Q: The target is a DUF4278 domain-containing protein from Nostocaceae, with this sequence: METNLIKVYDATLLSSSKVYQINGTLCRYLGDAGSIQHPQYLFLPLPNQRKKASFPLNRNKLMTRCYEVEGMVYQKPVIQDNSQQLQLF

The starting antibody Fv, numbered sequentially along its heavy (HC) and light (LC) chains, is: VH: QVQLVQSGAEVKKPGASVKVSCKASGYNIAIYGTNWMRQAPGQGLEWMGWISLKNSKLTYADKFQGRVTFTLDTSISTAYMELSRLRSDDTAVYYCARSGPPNDLKFFDYWGQGTLVTVSS VL: DVVMTQSPLSLPVTLGQPASISCRSSQSLDTLDGVIQLHWYLQKPGQSPQLLIYLVSIRASGVPDRFSGSGSGTDFTLKISRVEAEDVGVYYCMQASQSQYTFGQGTKLEIK

Modelled complex:
């Protein structure tokens, strides 16, 4: 796999369809939690990685440890759900 | 900064309805999900369902299907839960709670203070 | 519905000692996308529940590092390495892997 790493310097650049490298682990982005003052940016290692558990990065660690792997795309499996769909206009 | 503030305690007779409000501040209720739980006196937590405008989803827990309705008024950042045909075993503290913005993350990071609903015969 | 079973239901602990709470699900919480929706809440006396641990092992903001979570499949554990007085309350696990979310019965932690 050819890897070109792009430093993530702003959380608004994070996407669930991209792959990130964090401390040598390939991960996908799950979303954010916490507050504006104390955000937690959530990642899950890809299946073939040694690290298996999801983990957060704070803002400082995001800015210093997270790199986008250019050209890698994550496709989420389809999961059946019994939720009712809202009717919106 | 994130806060959910619920309406005050209510006393109802069997057969009536109750509508509990949950006013959100510090975030957009159109983006985050709103979940409802209840807790009967001395008992554990029970999930009642959730509503998510961003995801266009509305789910009621099976136990409450047909008796509970969730609505949102985004103009005043307020969620509502209405429970009808009340009976004495509906006496509980009712909670609203926020779930995260991605549809797939279902933890409740902020909770309202709770609303006691007493249904007395 | 997925049944969540906690043990013990009552947990008296000496201050400063470790504590461990088990949470078992009636079916696997593993998913195709790898996200395990297993979360822990603490309800201190007279308070609303608060998020403690989410996605099995992530501490919520402000939760001390003496709390840890682990597990997979059907077997999940919350550990407190050193119990403090402020840890008193009822601990709930919750699964949100299915459309119907369910809580465990709760584990009441007390200082003996």
């Amino acid at each position: 796999m050819e890897t070109n790493l792009i430093k993530v310097y702003d959380a608004t650049l994070l996407s669930s369809s991209k792959v990130y490298q964090i401390n040598g682990t390939l991960c996908r982005y799950l979303g954010d939690a916490g507050s504006i003052q104390h955000p937690q940016y959530l990642f899950l290692p890809l299946p073939n990685q040694r690290k298996k558990a999801s983990f957060p990065l704070n803002r400082n660690k995001l800015m210093t440890r997270c790199y986008e792997v250019e050209g890698m795309v994550y496709q989420k499996p389809v999961i059946q759900d019994n939720s009712q769909q809202l009717q919106l206009f | 900064q994130v806060q959910l503030v619920q309406s005050g305690a209510e006393v109802k007779k069997p057969g009536a309805s109750v509508k509990v409000s949950c006013k959100a501040s510090g975030y957009n209720i159109a983006i985050y999900g709103t979940n409802w739980m209840r807790q009967a006196p001395g008992q554990g937590l029970e999930w009642m369902g959730w509503i998510s405008l961003k995801n266009s989803k509305l789910t009621y827990a099976d136990k409450f299907q047909g008796r509970v309705t969730f609505t949102l008024d985004t103009s005043i950042s307020t969620a509502y839960m209405e429970l009808s045909r009340l009976r004495s075993d509906d006496t509980a503290v009712y909670y609203c709670a926020r779930s995260g913005p991605p549809n797939d993350l279902k933890f409740f990071d902020y909770w309202g203070q709770g609303t006691l609903v007493t249904v007395s015969s | 519905d997925v049944v969540m079973t906690q043990s013990p239901l009552s947990l008296p602990v000496t201050l400063g000692q470790p504590a461990s709470i088990s949470c078992r699900s009636s079916q696997s919480l593993d998913t195709l996308d790898g996200v395990i929706q297993l979360h822990w809440y603490l309800q201190k006396p007279g308070q609303s529940p608060q998020l403690l641990i989410y996605l099995v092992s992530i501490r919520a903001s402000g939760v001390p590092d003496r709390f840890s979570g682990s597990g997979s499949g059907t077997d999940f554990t919350l550990k407190i390495s050193r119990v403090e007085a402020e840890d008193v309350g009822v601990y709930y696990c919750m699964q949100a892997s299915q459309s119907q979310y369910t809580f465990g019965q709760g584990t009441k932690l007390e200082i003996k």

A: All structures here are computed, so every effect on binding is a prediction rather than a measurement.

Q: What does HC N55D/HC L58V/LC S61E do to the starting design?

A: In CDR-H2, HC N55 has no lasting target contact, while HC L58 pairs its backbone with target Q84 and rests against L86. LC S61, in CDR-L2, grazes target Q40. The variant ranks about the same, so the start remains the current lead. Valine keeps both of leucine's interactions, plausibly because it is also hydrophobic and the hydrogen bond needs only backbone. LC E61 meets target H38 without evident benefit.

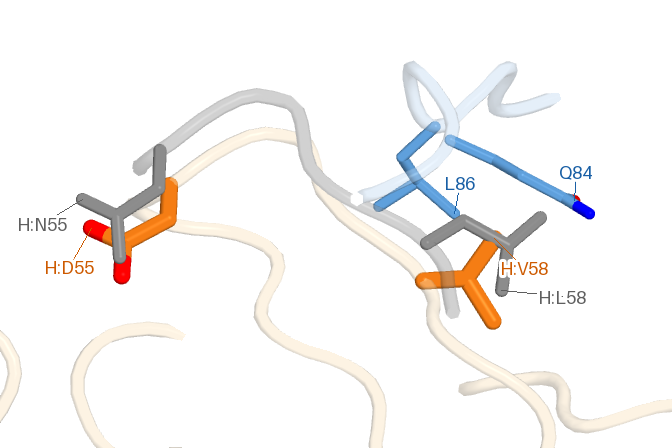
HC L58V/HC N55D is shown with target Q84 and L86, with old side chains in gray, new ones in orange and target residues in blue. Dashes in these pictures mark polar contacts in a single prediction; the text goes by what most predictions agree on, which may be fewer bonds.

Q: What about HC D104L/LC S57D?

A: HC D104, in CDR-H3, forms a salt bridge with target K76, and LC S57, in CDR-L2, brushes target A53 and S54. This variant ranks lower and cannot be placed reliably on the target. Losing the charge that pairs with the lysine is a likely cause, although the two mutations are not separated.

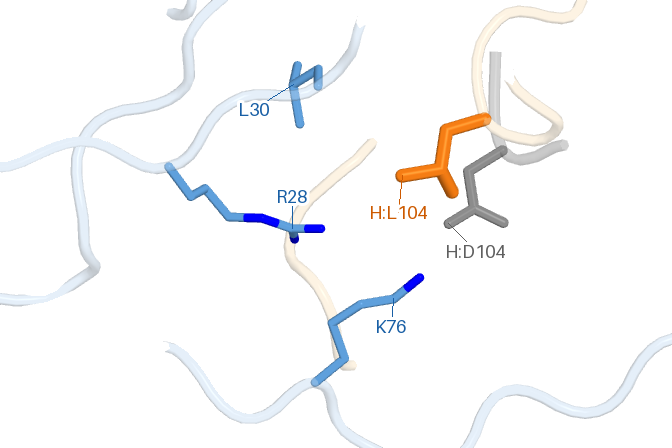
HC D104L appears beside target R28, L30 and K76.

Q: How does LC G34Y/LC S61T fare?

A: LC G34, in CDR-L1, only skims target L44, as LC S61 does target Q40. The modelled interface deteriorates, leaving the new contacts uncertain. Tyrosine may be too bulky for the glycine's place, or the loop may need glycine's flexibility, but the threonine could also contribute.

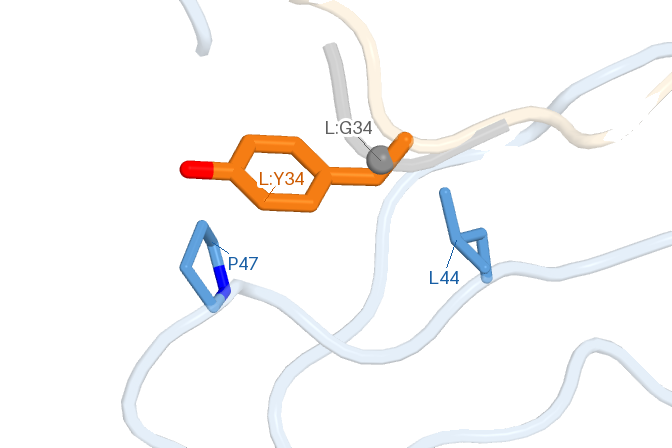
LC G34Y is drawn with target L44 and P47.

Q: And HC P102S by itself?

A: HC P102, in CDR-H3, lightly touches target L30 and G31. The ranking is essentially unchanged, so the mutation is not kept. Serine hydrogen-bonds to the backbone of target L30, and HC D104 gains a salt bridge to target R28. Hydrogen bonds elsewhere disappear, including those to target S83 and Q84, so gains and losses may cancel.

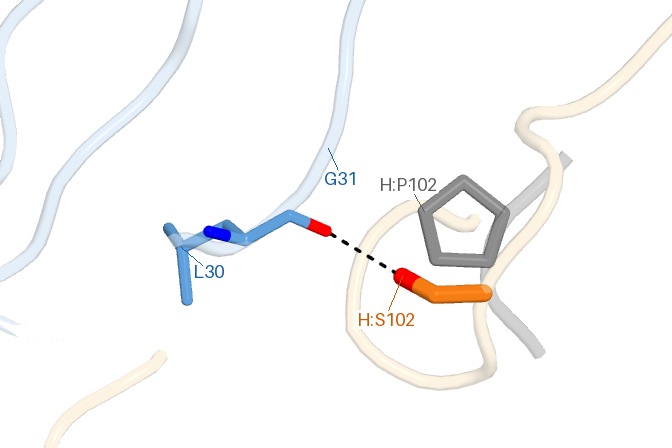
HC P102S is shown next to target L30 and G31.

Q: What happens with LC D33Q?

A: LC D33, in CDR-L1, holds target R28 through a salt bridge and a backbone hydrogen bond, and lies against target P77 and I79. With glutamine the design ranks lower, and no dependable bound arrangement emerges. Glutamine is polar but longer and neutral, which suggests that aspartate's charge, its short reach or both matter beside the arginine.

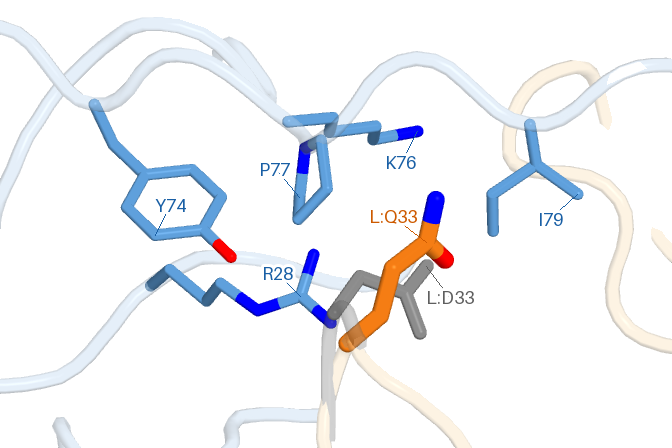
LC D33Q appears among target R28, Y74, K76, P77 and I79.

Q: What about LC D33I/LC S61H?

A: This again replaces the aspartate paired with target R28, along with the serine near target Q40. The modelled interface deteriorates sharply, and its geometry is unreliable. Isoleucine cannot form the salt bridge and may leave the arginine without a polar partner. The histidine may share responsibility for the size of the drop.

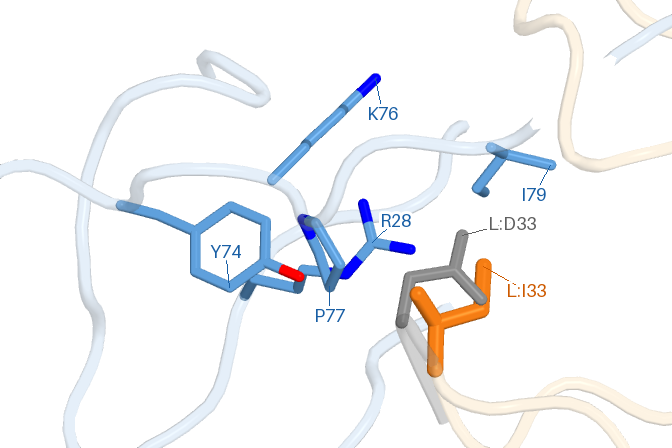
LC D33I is pictured with target R28, Y74, K76, P77 and I79.

Q: How does HC P102S/LC L32Q/LC Q98Y compare?

A: HC P102 grazes target L30 and G31, LC L32 in CDR-L1 leans on target P77, and LC Q98 in CDR-L3 makes no persistent contact. The variant ranks higher and becomes the current lead, with all three mutations carried forward. HC S102 hydrogen-bonds to the target L30 backbone, and HC D104 adds a salt bridge to target R28 and packing against L30. LC Q32 only brushes the target, and LC Y98 stays unengaged. Since the serine alone is neutral, the gain cannot be assigned to any one mutation.

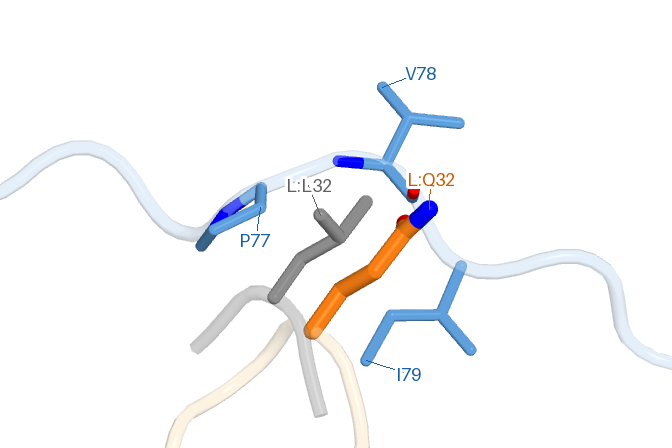
LC L32Q is shown alongside target P77, V78 and I79.

Q: What does HC D104H/LC Q32I do to that lead?

A: HC D104 now bridges to both target R28 and K76 and contacts L30, while LC Q32 skims target P77, V78 and I79. The result ranks far lower, with no trustworthy placement. Histidine cannot supply a negative charge between the two basic residues, which is the likeliest explanation, though the isoleucine is not tested separately.

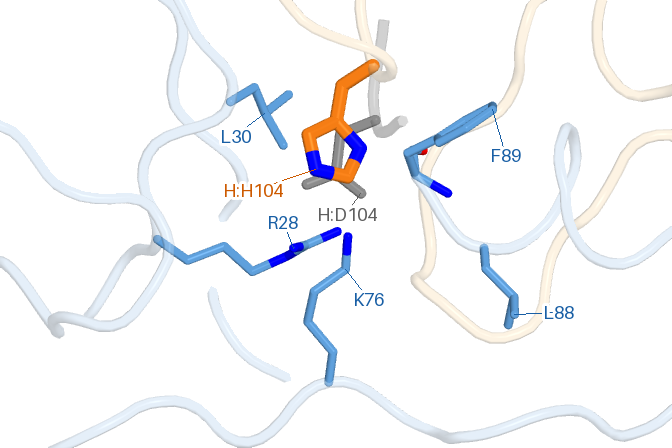
HC D104H is drawn with target R28, L30, K76, L88 and F89.

Q: And HC S102I/LC L55N?

A: HC S102 hydrogen-bonds to the target L30 backbone, and LC L55, in CDR-L2, sits against target S54. Here the modelled interface deteriorates badly, and the new contacts cannot be read. A small hydroxyl side chain becomes a branched hydrophobic one while a packing leucine becomes polar, and either change could spoil the fit.

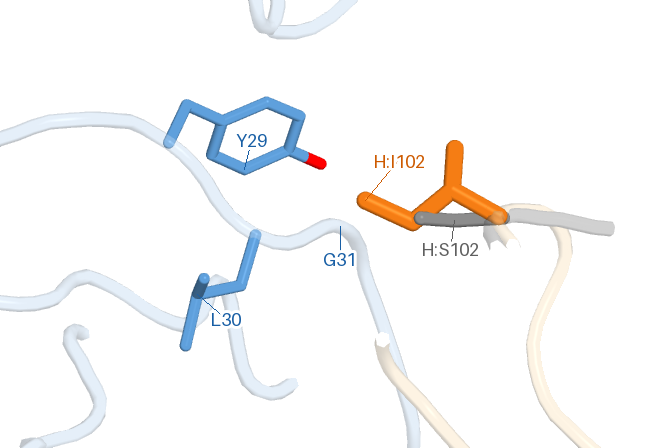
HC S102I appears near target Y29, L30 and G31.

Q: What comes of LC I58F/LC R59K?

A: Both are in CDR-L2, where LC I58 nestles against target S54, F55 and P56, and LC R59 makes a backbone hydrogen bond to target Q40. The pair ranks far lower and yields no reliable complex. Lysine preserves the charge and could keep a backbone bond, so the larger phenylalanine ring is the more plausible cause.

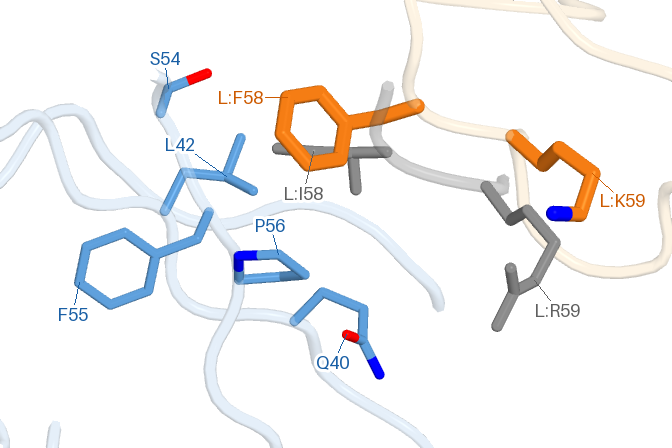
LC I58F/LC R59K is shown with target Q40, L42, S54, F55 and P56.

Q: What about LC Y54L?

A: This framework tyrosine contacts target A33 and L42 and hydrogen-bonds to target Q40. The modelled interface improves, and the mutation joins the current lead. Leucine retains only the packing against target L42, while LC D33 gains a salt bridge to target K76. A smaller aliphatic side chain may fit this hydrophobic spot more comfortably, but the contacts do not fully explain the gain.

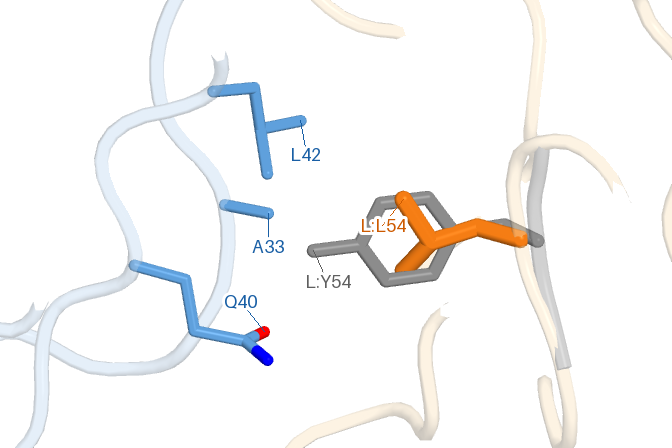
LC Y54L is pictured beside target A33, Q40 and L42.

Q: How does HC S52E/HC L105I/HC Y110L do?

A: HC S52, in CDR-H2, brushes target L86. In CDR-H3, HC L105 lies across target L30, G31 and L42, and HC Y110 grazes target G34 and S35. The variant ranks lower. HC I105 packs only against target L30, HC E52 remains marginal, and HC L110 has no stable contact. Isoleucine branches nearer the backbone and may cover the patch less well, though the other mutations could matter too.

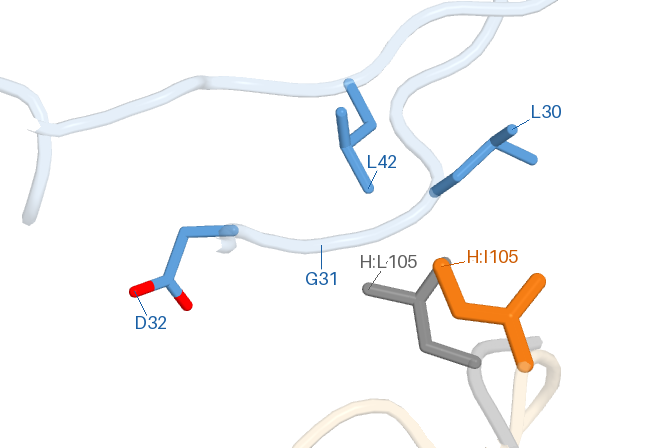
HC L105I is drawn with target L30, G31, D32 and L42.

Q: What happens with HC D104S/LC S61T?

A: HC D104 pairs with target R28 and K76 and touches L30, while LC S61 lies loosely by target G34, S35, H38 and Q40. The modelled interface deteriorates. HC S104 hardly reaches the aspartate's partners, whereas LC T61 gains hydrogen bonds to target Q40 and the H38 backbone. These apparently cannot make up for the missing salt bridges, in keeping with the other replacements of HC D104.

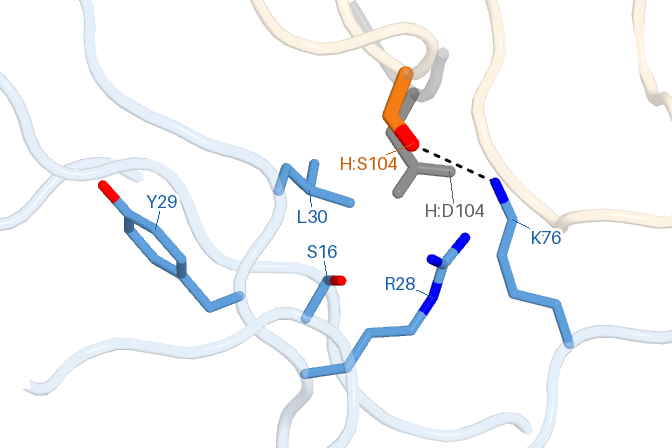
HC D104S appears with target S16, R28, Y29, L30 and K76.

Q: And HC S52M/HC K57N/HC S102M?

A: HC S52 skims target L86, HC K57 in CDR-H2 forms a salt bridge with target D81, and HC S102 bonds to the target L30 backbone. This combination ranks lower. HC M52 finds no steady partner, HC N57 loses the bridge, and HC M102 trades the hydrogen bond for packing against target L30 and G31. Either lost polar interaction might contribute.

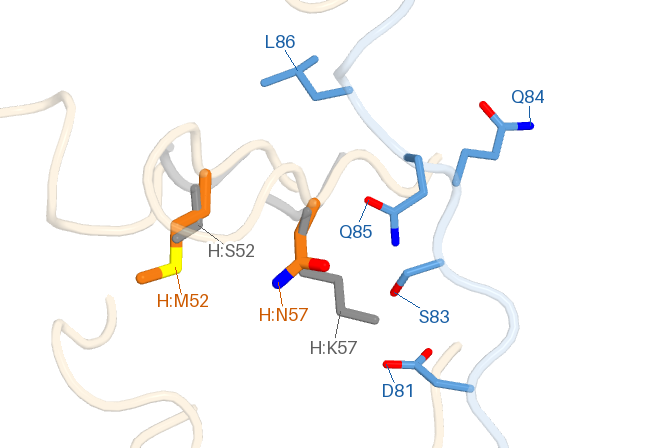
HC K57N/HC S52M is shown near target D81, S83, Q84, Q85 and L86.

Q: What does LC Q32L do alone?

A: LC Q32 makes only glancing contact with target P77 and I79. Restoring the starting leucine leaves the ranking about level, and the current lead keeps glutamine. Leucine settles against target P77 while LC D33 loses its bridge to target K76, perhaps an even exchange.

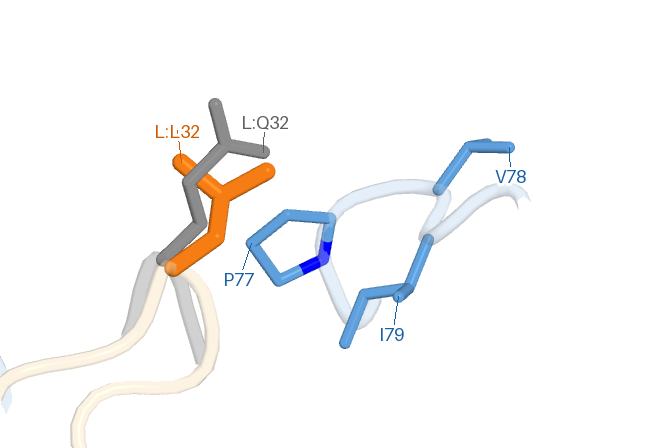
LC Q32L is drawn beside target P77, V78 and I79.

Q: How about HC K57T/LC Q32M?

A: HC K57 pairs with target D81, and LC Q32 brushes target P77 and I79. The modelled interface holds roughly steady, and neither mutation is kept. HC T57 has no lasting contact, while LC M32 packs against target P77 and I79. Either the salt bridge is dispensable or the methionine offsets its loss.

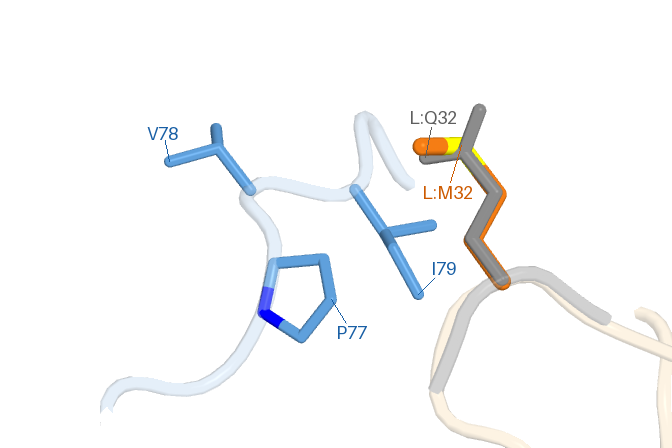
LC Q32M appears next to target P77, V78 and I79.

Q: What is the effect of HC L105R/LC R59L/LC S61R?

A: HC L105 covers target L30, G31 and L42, LC R59 makes its backbone bond to target Q40, and LC S61 grazes target G34, S35, H38 and Q40. The variant ranks lower. Yet HC R105 keeps the packing and adds hydrogen bonds to the target backbone and a salt bridge to target D32. LC L59 retains its bond, and LC R61 meets target G34. HC S102 does lose its bond to target L30, and burying arginine may be costly, but the contacts give no clear explanation.

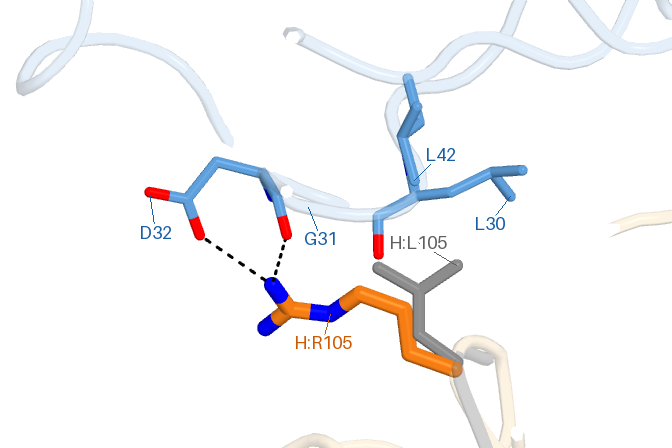
HC L105R is pictured with target L30, G31, D32 and L42.

Q: And HC N103P/LC Q32L?

A: HC N103, in CDR-H3, lightly touches target K76, as LC Q32 does target P77 and I79. The modelled interface improves, and both mutations enter the current lead. LC L32 rests on target P77, while HC P103 still only grazes target K76. Because the leucine alone is neutral, the proline appears responsible, by itself or together with it. It may stiffen the loop beside HC D104, since it adds no contact.

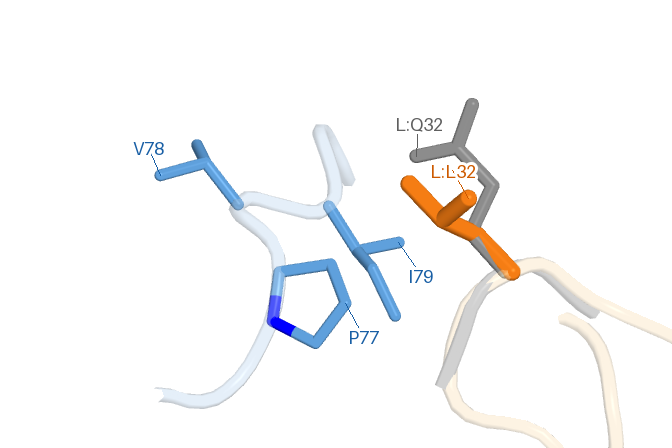
LC Q32L is shown with target P77, V78 and I79.

Q: Which design is best overall?

A: That last variant, which ranks far higher than the start and has a confidently predicted interface. It differs from the start by HC P102S/HC N103P/LC Y54L/LC Q98Y, and its sequence is: VH: QVQLVQSGAEVKKPGASVKVSCKASGYNIAIYGTNWMRQAPGQGLEWMGWISLKNSKLTYADKFQGRVTFTLDTSISTAYMELSRLRSDDTAVYYCARSGPSPDLKFFDYWGQGTLVTVSS VL: DVVMTQSPLSLPVTLGQPASISCRSSQSLDTLDGVIQLHWYLQKPGQSPQLLILLVSIRASGVPDRFSGSGSGTDFTLKISRVEAEDVGVYYCMQASYSQYTFGQGTKLEIK

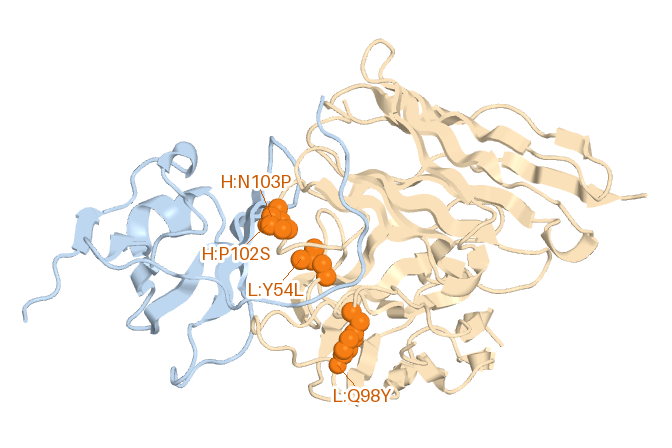
The whole final complex shows the target in pale blue and the binder in pale orange, with side chains that differ from the start as orange spheres.

Q: So what does this target want from a binder?

A: The predictions favor aspartates at HC 104, facing target R28 and K76, and at LC 33, beside target R28. They favor aliphatic packing around target L30, L42 and S54 to P56, supplied by leucines at HC 105, LC 54 and LC 55 and isoleucine at LC 58. In CDR-H3, the best combination has serine at HC 102 bonding to the target backbone and proline at HC 103. CDR-H2 lies along target D81 to L86, where HC 58 accepts leucine or valine.

The predictions argue most consistently against replacing either aspartate. They also disfavor bulk at LC 34 and LC 58, large hydrophobic residues at HC 102, and isoleucine or arginine at HC 105, although that evidence comes from combined mutations. Matching charge and shape appears to matter more than simply adding contacts.